The target, a DUF86 domain-containing protein from Planctomycetota, has the sequence: MRRDPDRDDGAYLWDMLRHAEELVRIAGSRTIEDLKSDRIFRLAVERLIEIIGEASRSVGDETRRRHANIQWRAIEAQRHVLAHEYGDIDVHKIWRVVTTHVPELIEQLRPIVPDPPPDPLPEE

The starting binder is a nanobody (VHH) with the sequence: QVQLVESGGGLVQAGGSLRLSCAASGRTYKINVMGWFRQAPGKEREFVAAIRVLLGTTYYADSVKGRFTISRDNAKNTVYLQMNSLKPEDTAVYYCAAEYVLEENIYIENFQYWGQGTQVTVSS

Predicted starting complex, target first:
Amino acid sequence: MRRDPDRDDGAYLWDMLRHAEELVRIAGSRTIEDLKSDRIFRLAVERLIEIIGEASRSVGDETRRRHANIQWRAIEAQRHVLAHEYGDIDVHKIWRVVTTHVPELIEQLRPIVPDPPPDPLPEE
Amino acid sequence: QVQLVESGGGLVQAGGSLRLSCAASGRTYKINVMGWFRQAPGKEREFVAAIRVLLGTTYYADSVKGRFTISRDNAKNTVYLQMNSLKPEDTAVYYCAAEYVLEENIYIENFQYWGQGTQVTVSS
């Protein structure tokens, strides 16, 4: 992937953070049963996981090495639970991403995103 | 630049209850952990309770487990300490603290921001 020379990885890090925070926000007080029964919620969850992974792939190697505590390859791989493991088992894996992995990623991203926050991102 | 403001301290009889509040303002989007420490006269400041603001994981000193409950309201950037079954040895100044970086263990030196403290006095 080729970087835009006038853009730094800060924008991709903010993309990851903002979409991860949106995912946690829409999950809110919902349960795994909502993931099974609410198609709009499920599609939003799936799309947000994909967006986070795509932004992660755009972050350059130097930034990844500087922040190696972030599991960059695992973040990209999270979309595989969407594509290959549909069913009750897949629903539990997706729910673990939403309730555990994404919140942990947010904690890792918050200290490293550049100040100040950018303007709100347009919706996809 | 995070500001922390405690409230809810006061005088209470042994066996009684108090609820402390700590409101955070400023660059709160980077905070991962909020917690409470206390300092009795002539003693070192000691850990009481902490919460990971996003995951909700809670940590308690052994001396307060079962009596104190930490909770959060992320919409208000506020954490609470519900203190039940208070004992005279709980008498102290209670300090709210916040940490950007999540460390494996809760260490006082990792907390970057501190409130001014609120006095809790438990009479016999």

The site comprises target W14, a helical stretch from P103 to I112, and the following loop through P117. Numbering is sequential along each chain, not by an antibody scheme. All structures and binding effects described here, however plausible, are computed and have not been measured.

In the binder's CDR1, R27 and K30 form salt bridges with target D115, Y29 rests against target W14 and P117, and residues 29 to 32 make hydrogen bonds along the site. In CDR2, R52 pairs with target E107, while L54 and L55 cover the helix near target P103. L102 of CDR3 also meets target E107. All mutations are in the binder, and each mutant is compared with the incumbent, the best design so far.

## Mutant 1: L54V+L55G

L54V+L55G lowers the binder's predicted affinity. In the incumbent, both leucines lie against target P103, and L54 also reaches target I106. The mutant cannot be placed reliably, so its contacts are unknown. Lost nonpolar surface or the flexibility of glycine may be responsible, but this comparison cannot separate the two mutations.

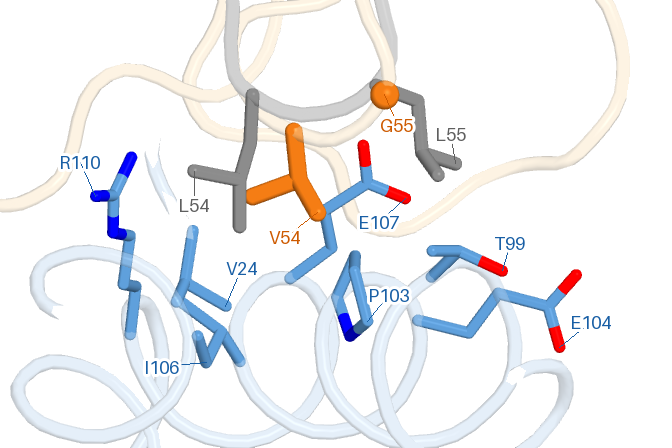
L54V+L55G overlaid on the incumbent's pose, with old side chains gray, new ones orange, and target residues, including P103, I106 and E107, blue. These views use one predicted model apiece and draw its polar contacts as dashes; only those that persist from model to model count as bonds in the text.

## Mutant 2: L55Y

Under L55Y, computed affinity goes down. The leucine touching target P103 becomes a larger aromatic residue, and no dependable binding mode emerges. The ring may fit this part of the helix less well than an aliphatic chain.

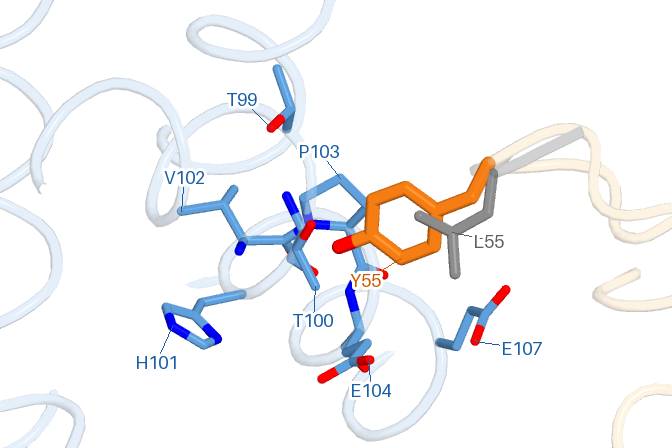
L55Y overlaid on the incumbent's pose, near target T100, P103 and E104.

## Mutant 3: V53L+L55I

With V53L+L55I, the modelled complex seems more tightly bound, and both mutations are carried forward. Binder position 53 gives up a faint contact with target R110, and I55 only grazes target P103. Elsewhere, binder L54 gains contact with target E107, while binder Y29 loses its backbone hydrogen bond to target R110. CDR2 may settle better against the helix, although these mixed changes do not clearly explain the gain.

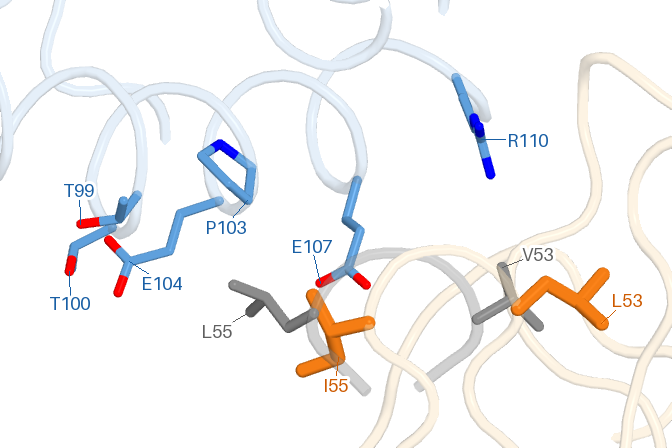
V53L+L55I beside target P103, E104, E107 and R110.

## Mutant 4: L54H

Predicted affinity for L54H is greatly diminished relative to the incumbent. Binder L54 sits against target P103, I106 and E107, whereas the histidine mutant finds no convincing placement. A polar ring is probably ill suited to a contact made largely with hydrocarbon.

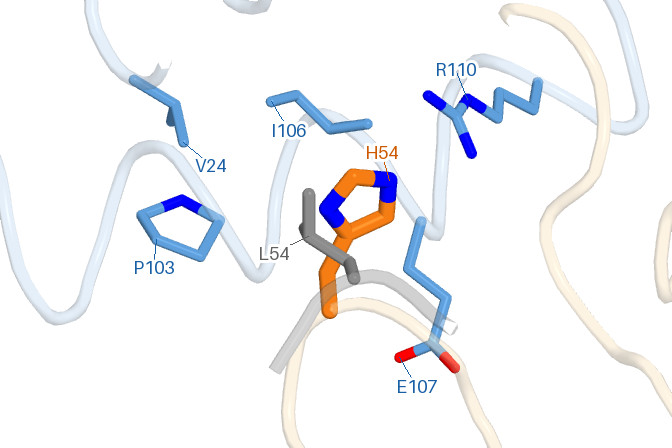
L54H among target V24, P103, I106, E107 and R110.

## Mutant 5: I31W

I31W is expected to give a far poorer binder than the incumbent. Binder I31 hydrogen-bonds to target R110 through its backbone, and the mutant's position on the target is uncertain. Since tryptophan offers the same backbone, that contact does not explain the loss.

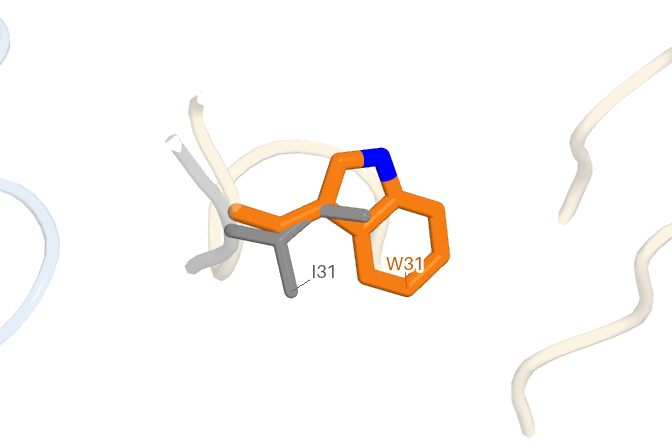
I31W, with no target residue close enough to be drawn.

## Mutant 6: K30S+L54F

K30S+L54F sharply lowers predicted affinity. Binder K30 supplies a salt bridge to target D115 and a hydrogen bond to the backbone of target V113, while binder L54 lies on the helix. No reliable complex is obtained for the mutant. Serine lacks lysine's charge and reach, and phenylalanine may crowd the helix; either could be responsible.

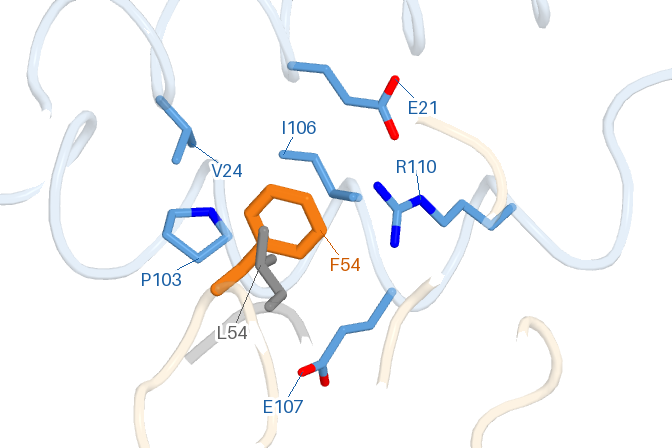
The L54F mutation near target V24, P103, I106 and E107.

## Mutant 7: K30Y+N32S

Under K30Y+N32S, computed affinity falls steeply. Tyrosine removes the charge facing target D115, and serine shortens binder N32, which touches target E107 and hydrogen-bonds to its backbone. The new contacts cannot be assigned, but either mutation could weaken CDR1's polar attachment.

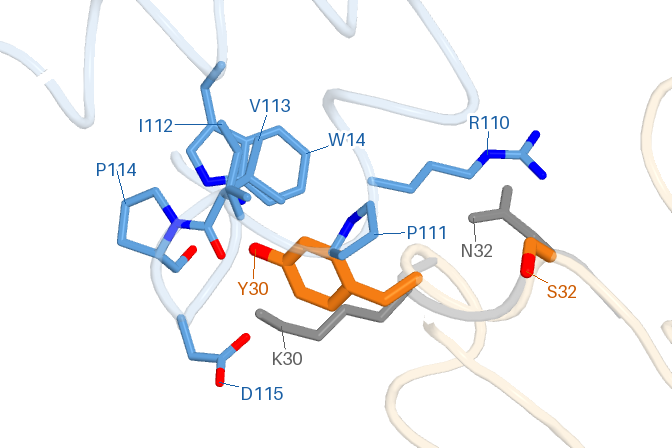
K30Y+N32S overlaid on the incumbent's pose, near target R110, P111, V113 and D115.

## Mutant 8: Y29F

With Y29F, the modelled complex seems more loosely bound. Binder Y29 lies against target W14 and P117 and hydrogen-bonds to target D115. Phenylalanine touches W14 and D115 but loses that bond and the P117 contact. Also lost are binder K30's salt bridge to target D115, binder I31's backbone bond to target R110, and binder L54's contact with target E107. The hydroxyl therefore appears to help align the wider interface.

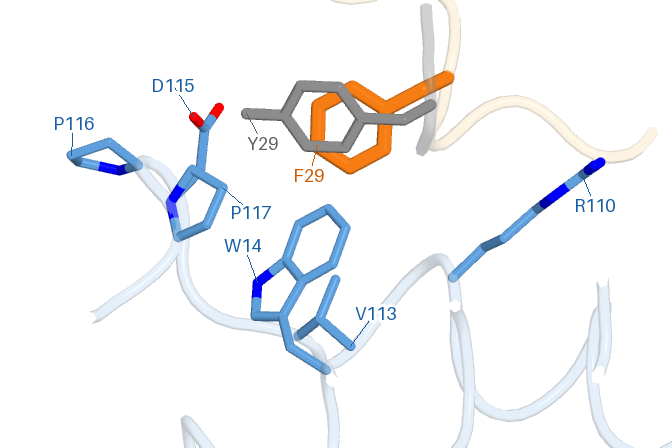
Y29F beside target W14, D115 and P117.

## Mutant 9: L54V

Predicted affinity for L54V is greatly improved, and this mutant becomes the incumbent. Valine keeps leucine's contacts with target P103, I106 and E107 and adds R110. Binder Y29 and N32 also gain packing against target D115 and R110, respectively. The shorter side chain plausibly lets the binder sit closer. In hindsight, L55G is the likelier liability in mutant 1, although the background there differs.

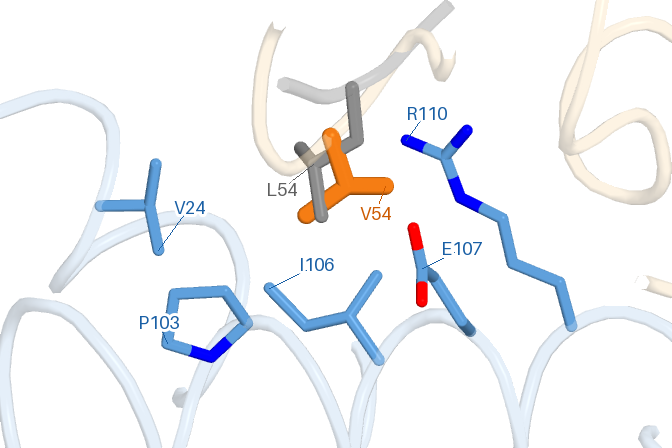
L54V among target P103, I106, E107 and R110.

## Mutant 10: Y100E+L102A

Y100E+L102A is expected to give a better binder, and both mutations are retained. Binder position 100 only brushes target P111, whether tyrosine or glutamate, and alanine reduces the packing of binder position 102 on target E107 to a light touch. The contacts do not account for the improvement, and neither CDR3 mutation can be credited alone.

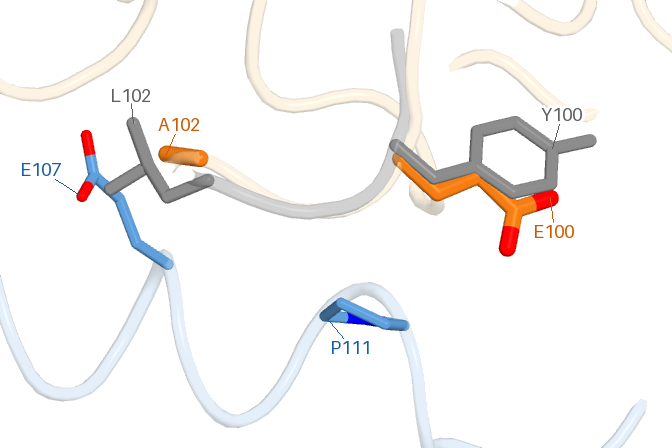
Y100E+L102A beside target E107 and P111.

## Mutant 11: I31W

Applied to the updated incumbent, I31W lowers predicted affinity severely. Binder I31 still makes its backbone bond to target R110, and the mutant again has no trustworthy placement. The intervening CDR2 and CDR3 mutations evidently do not make tryptophan acceptable.

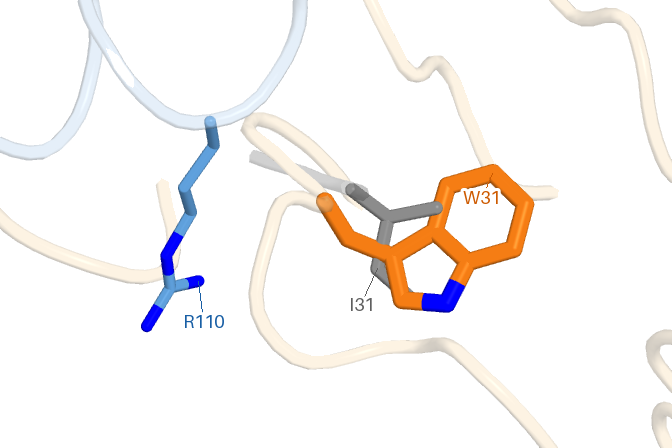
I31W overlaid on the incumbent's pose, near target R110.

## Mutant 12: K30R+I31W

Under K30R+I31W, computed affinity drops sharply. In this incumbent, binder K30 hydrogen-bonds to the backbones of target P111 and V113 and rests against P111; the mutant's contacts are unresolved. Arginine preserves the charge, but because I31W alone is so damaging, little can be inferred about K30R.

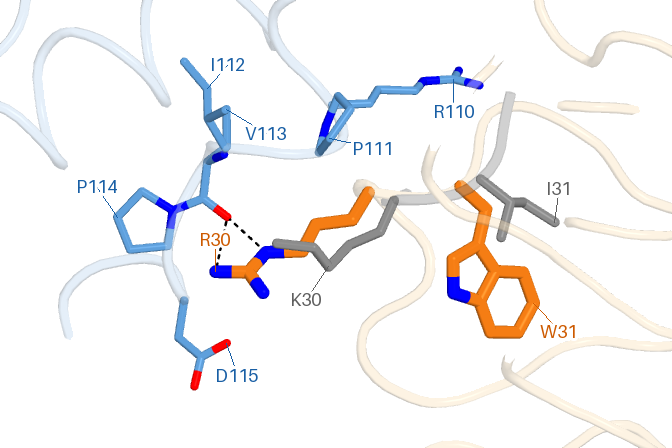
K30R+I31W near target R110, P111, V113 and D115.

## Mutant 13: Y29A+L53V

With Y29A+L53V, the modelled complex seems far more loosely bound, and its geometry is uncertain. Alanine removes the ring that covers target W14, V113 and P117, along with the hydroxyl that bonds to target D115. Binder L53 merely skims target R110, so Y29A is the more probable cause, though it is not tested alone.

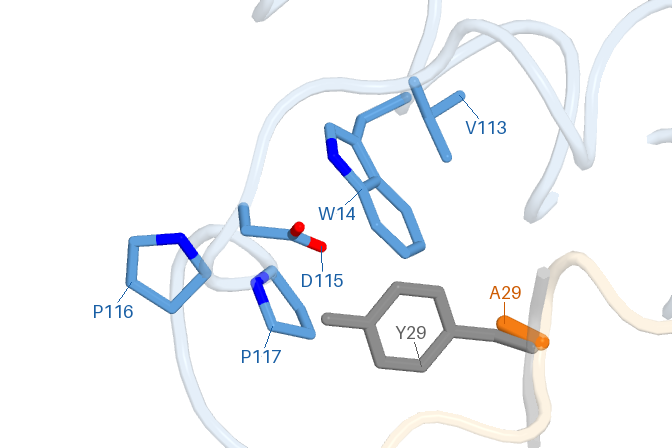
The Y29A mutation overlaid on the incumbent's pose, near target W14, V113, D115 and P117.

## Mutant 14: I31W+I106F

Predicted affinity for I31W+I106F is roughly retained, and the incumbent stays in place. Binder W31 keeps the backbone bond to target R110. Binder position 106, in CDR3 and distinct from target I106, has no persistent target contact before or after. Comparison with mutant 11 suggests that I106F offsets the cost of tryptophan, perhaps through packing within the nanobody, which the interface contacts cannot confirm. Binder K30 also gains contact with target R110.

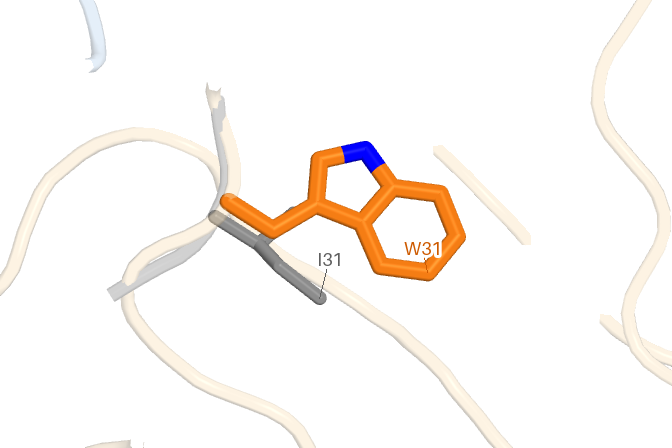
The I31W mutation, with no target residue near enough to appear.

## Mutant 15: N32L+V54I

N32L+V54I is expected to give a much poorer binder. Binder N32 bonds to the backbone of target E107 and touches E107 and R110, while binder V54 fits against the same helix. The mutant yields no credible binding mode. Leucine cannot make a side-chain hydrogen bond, and isoleucine's extra carbon may spoil a close fit, but their effects are not separated.

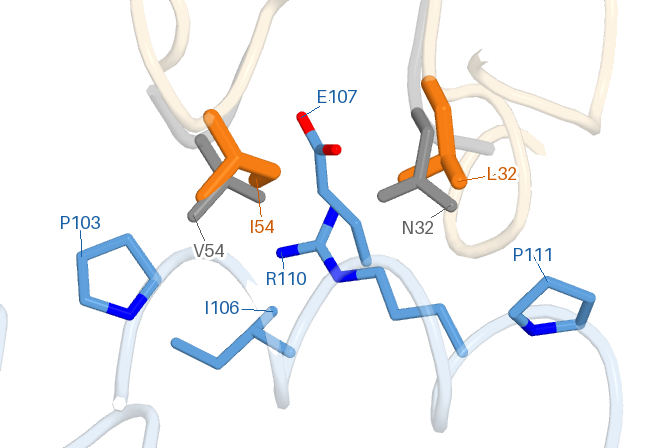
N32L+V54I near target P103, I106, E107, R110 and P111.

## The resulting design

The best design carries V53L+L54V+L55I+Y100E+L102A and is predicted to bind far better than the starting nanobody. Its sequence is: QVQLVESGGGLVQAGGSLRLSCAASGRTYKINVMGWFRQAPGKEREFVAAIRLVIGTTYYADSVKGRFTISRDNAKNTVYLQMNSLKPEDTAVYYCAAEEVAEENIYIENFQYWGQGTQVTVSS

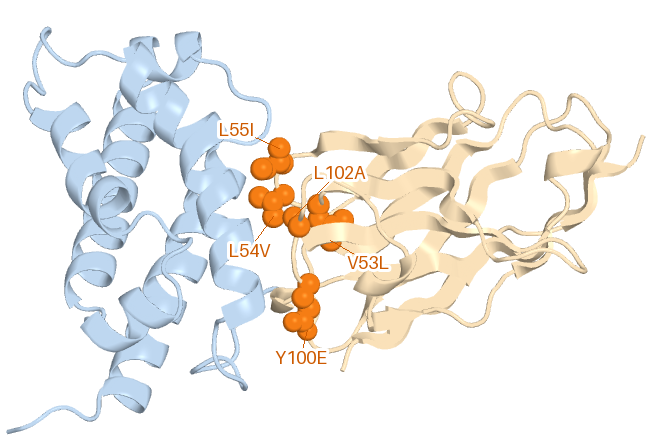
The final complex, with the target pale blue, the binder pale orange, and side chains that differ from the start as orange spheres.

The predictions favor an interface carried by CDR1 and CDR2. In CDR1, they favor tyrosine at position 29, with its ring on target W14, V113 and P117 and its hydroxyl bonded to target D115. Around it, the best design keeps polar side chains: binder R27 pairs with target D115, and binder K30 and N32 bond to the target backbone, although their individual contributions are not isolated.

In CDR2, R52 keeps its salt bridge with target E107, and the target helix from P103 to R110 appears to prefer compact aliphatic partners, above all valine at binder position 54, with isoleucine beside it at 55. CDR3 contributes less contact, chiefly V101 against target P111, and accommodates glutamate at 100 together with alanine at 102.

The predictions disfavor rings at binder positions 54 and 55, removal of the Y29 hydroxyl, and tryptophan at 31 unless I106F accompanies it. On the weaker evidence of paired mutations, they also argue against glycine at 55 and against giving up the lysine at 30 or the asparagine at 32.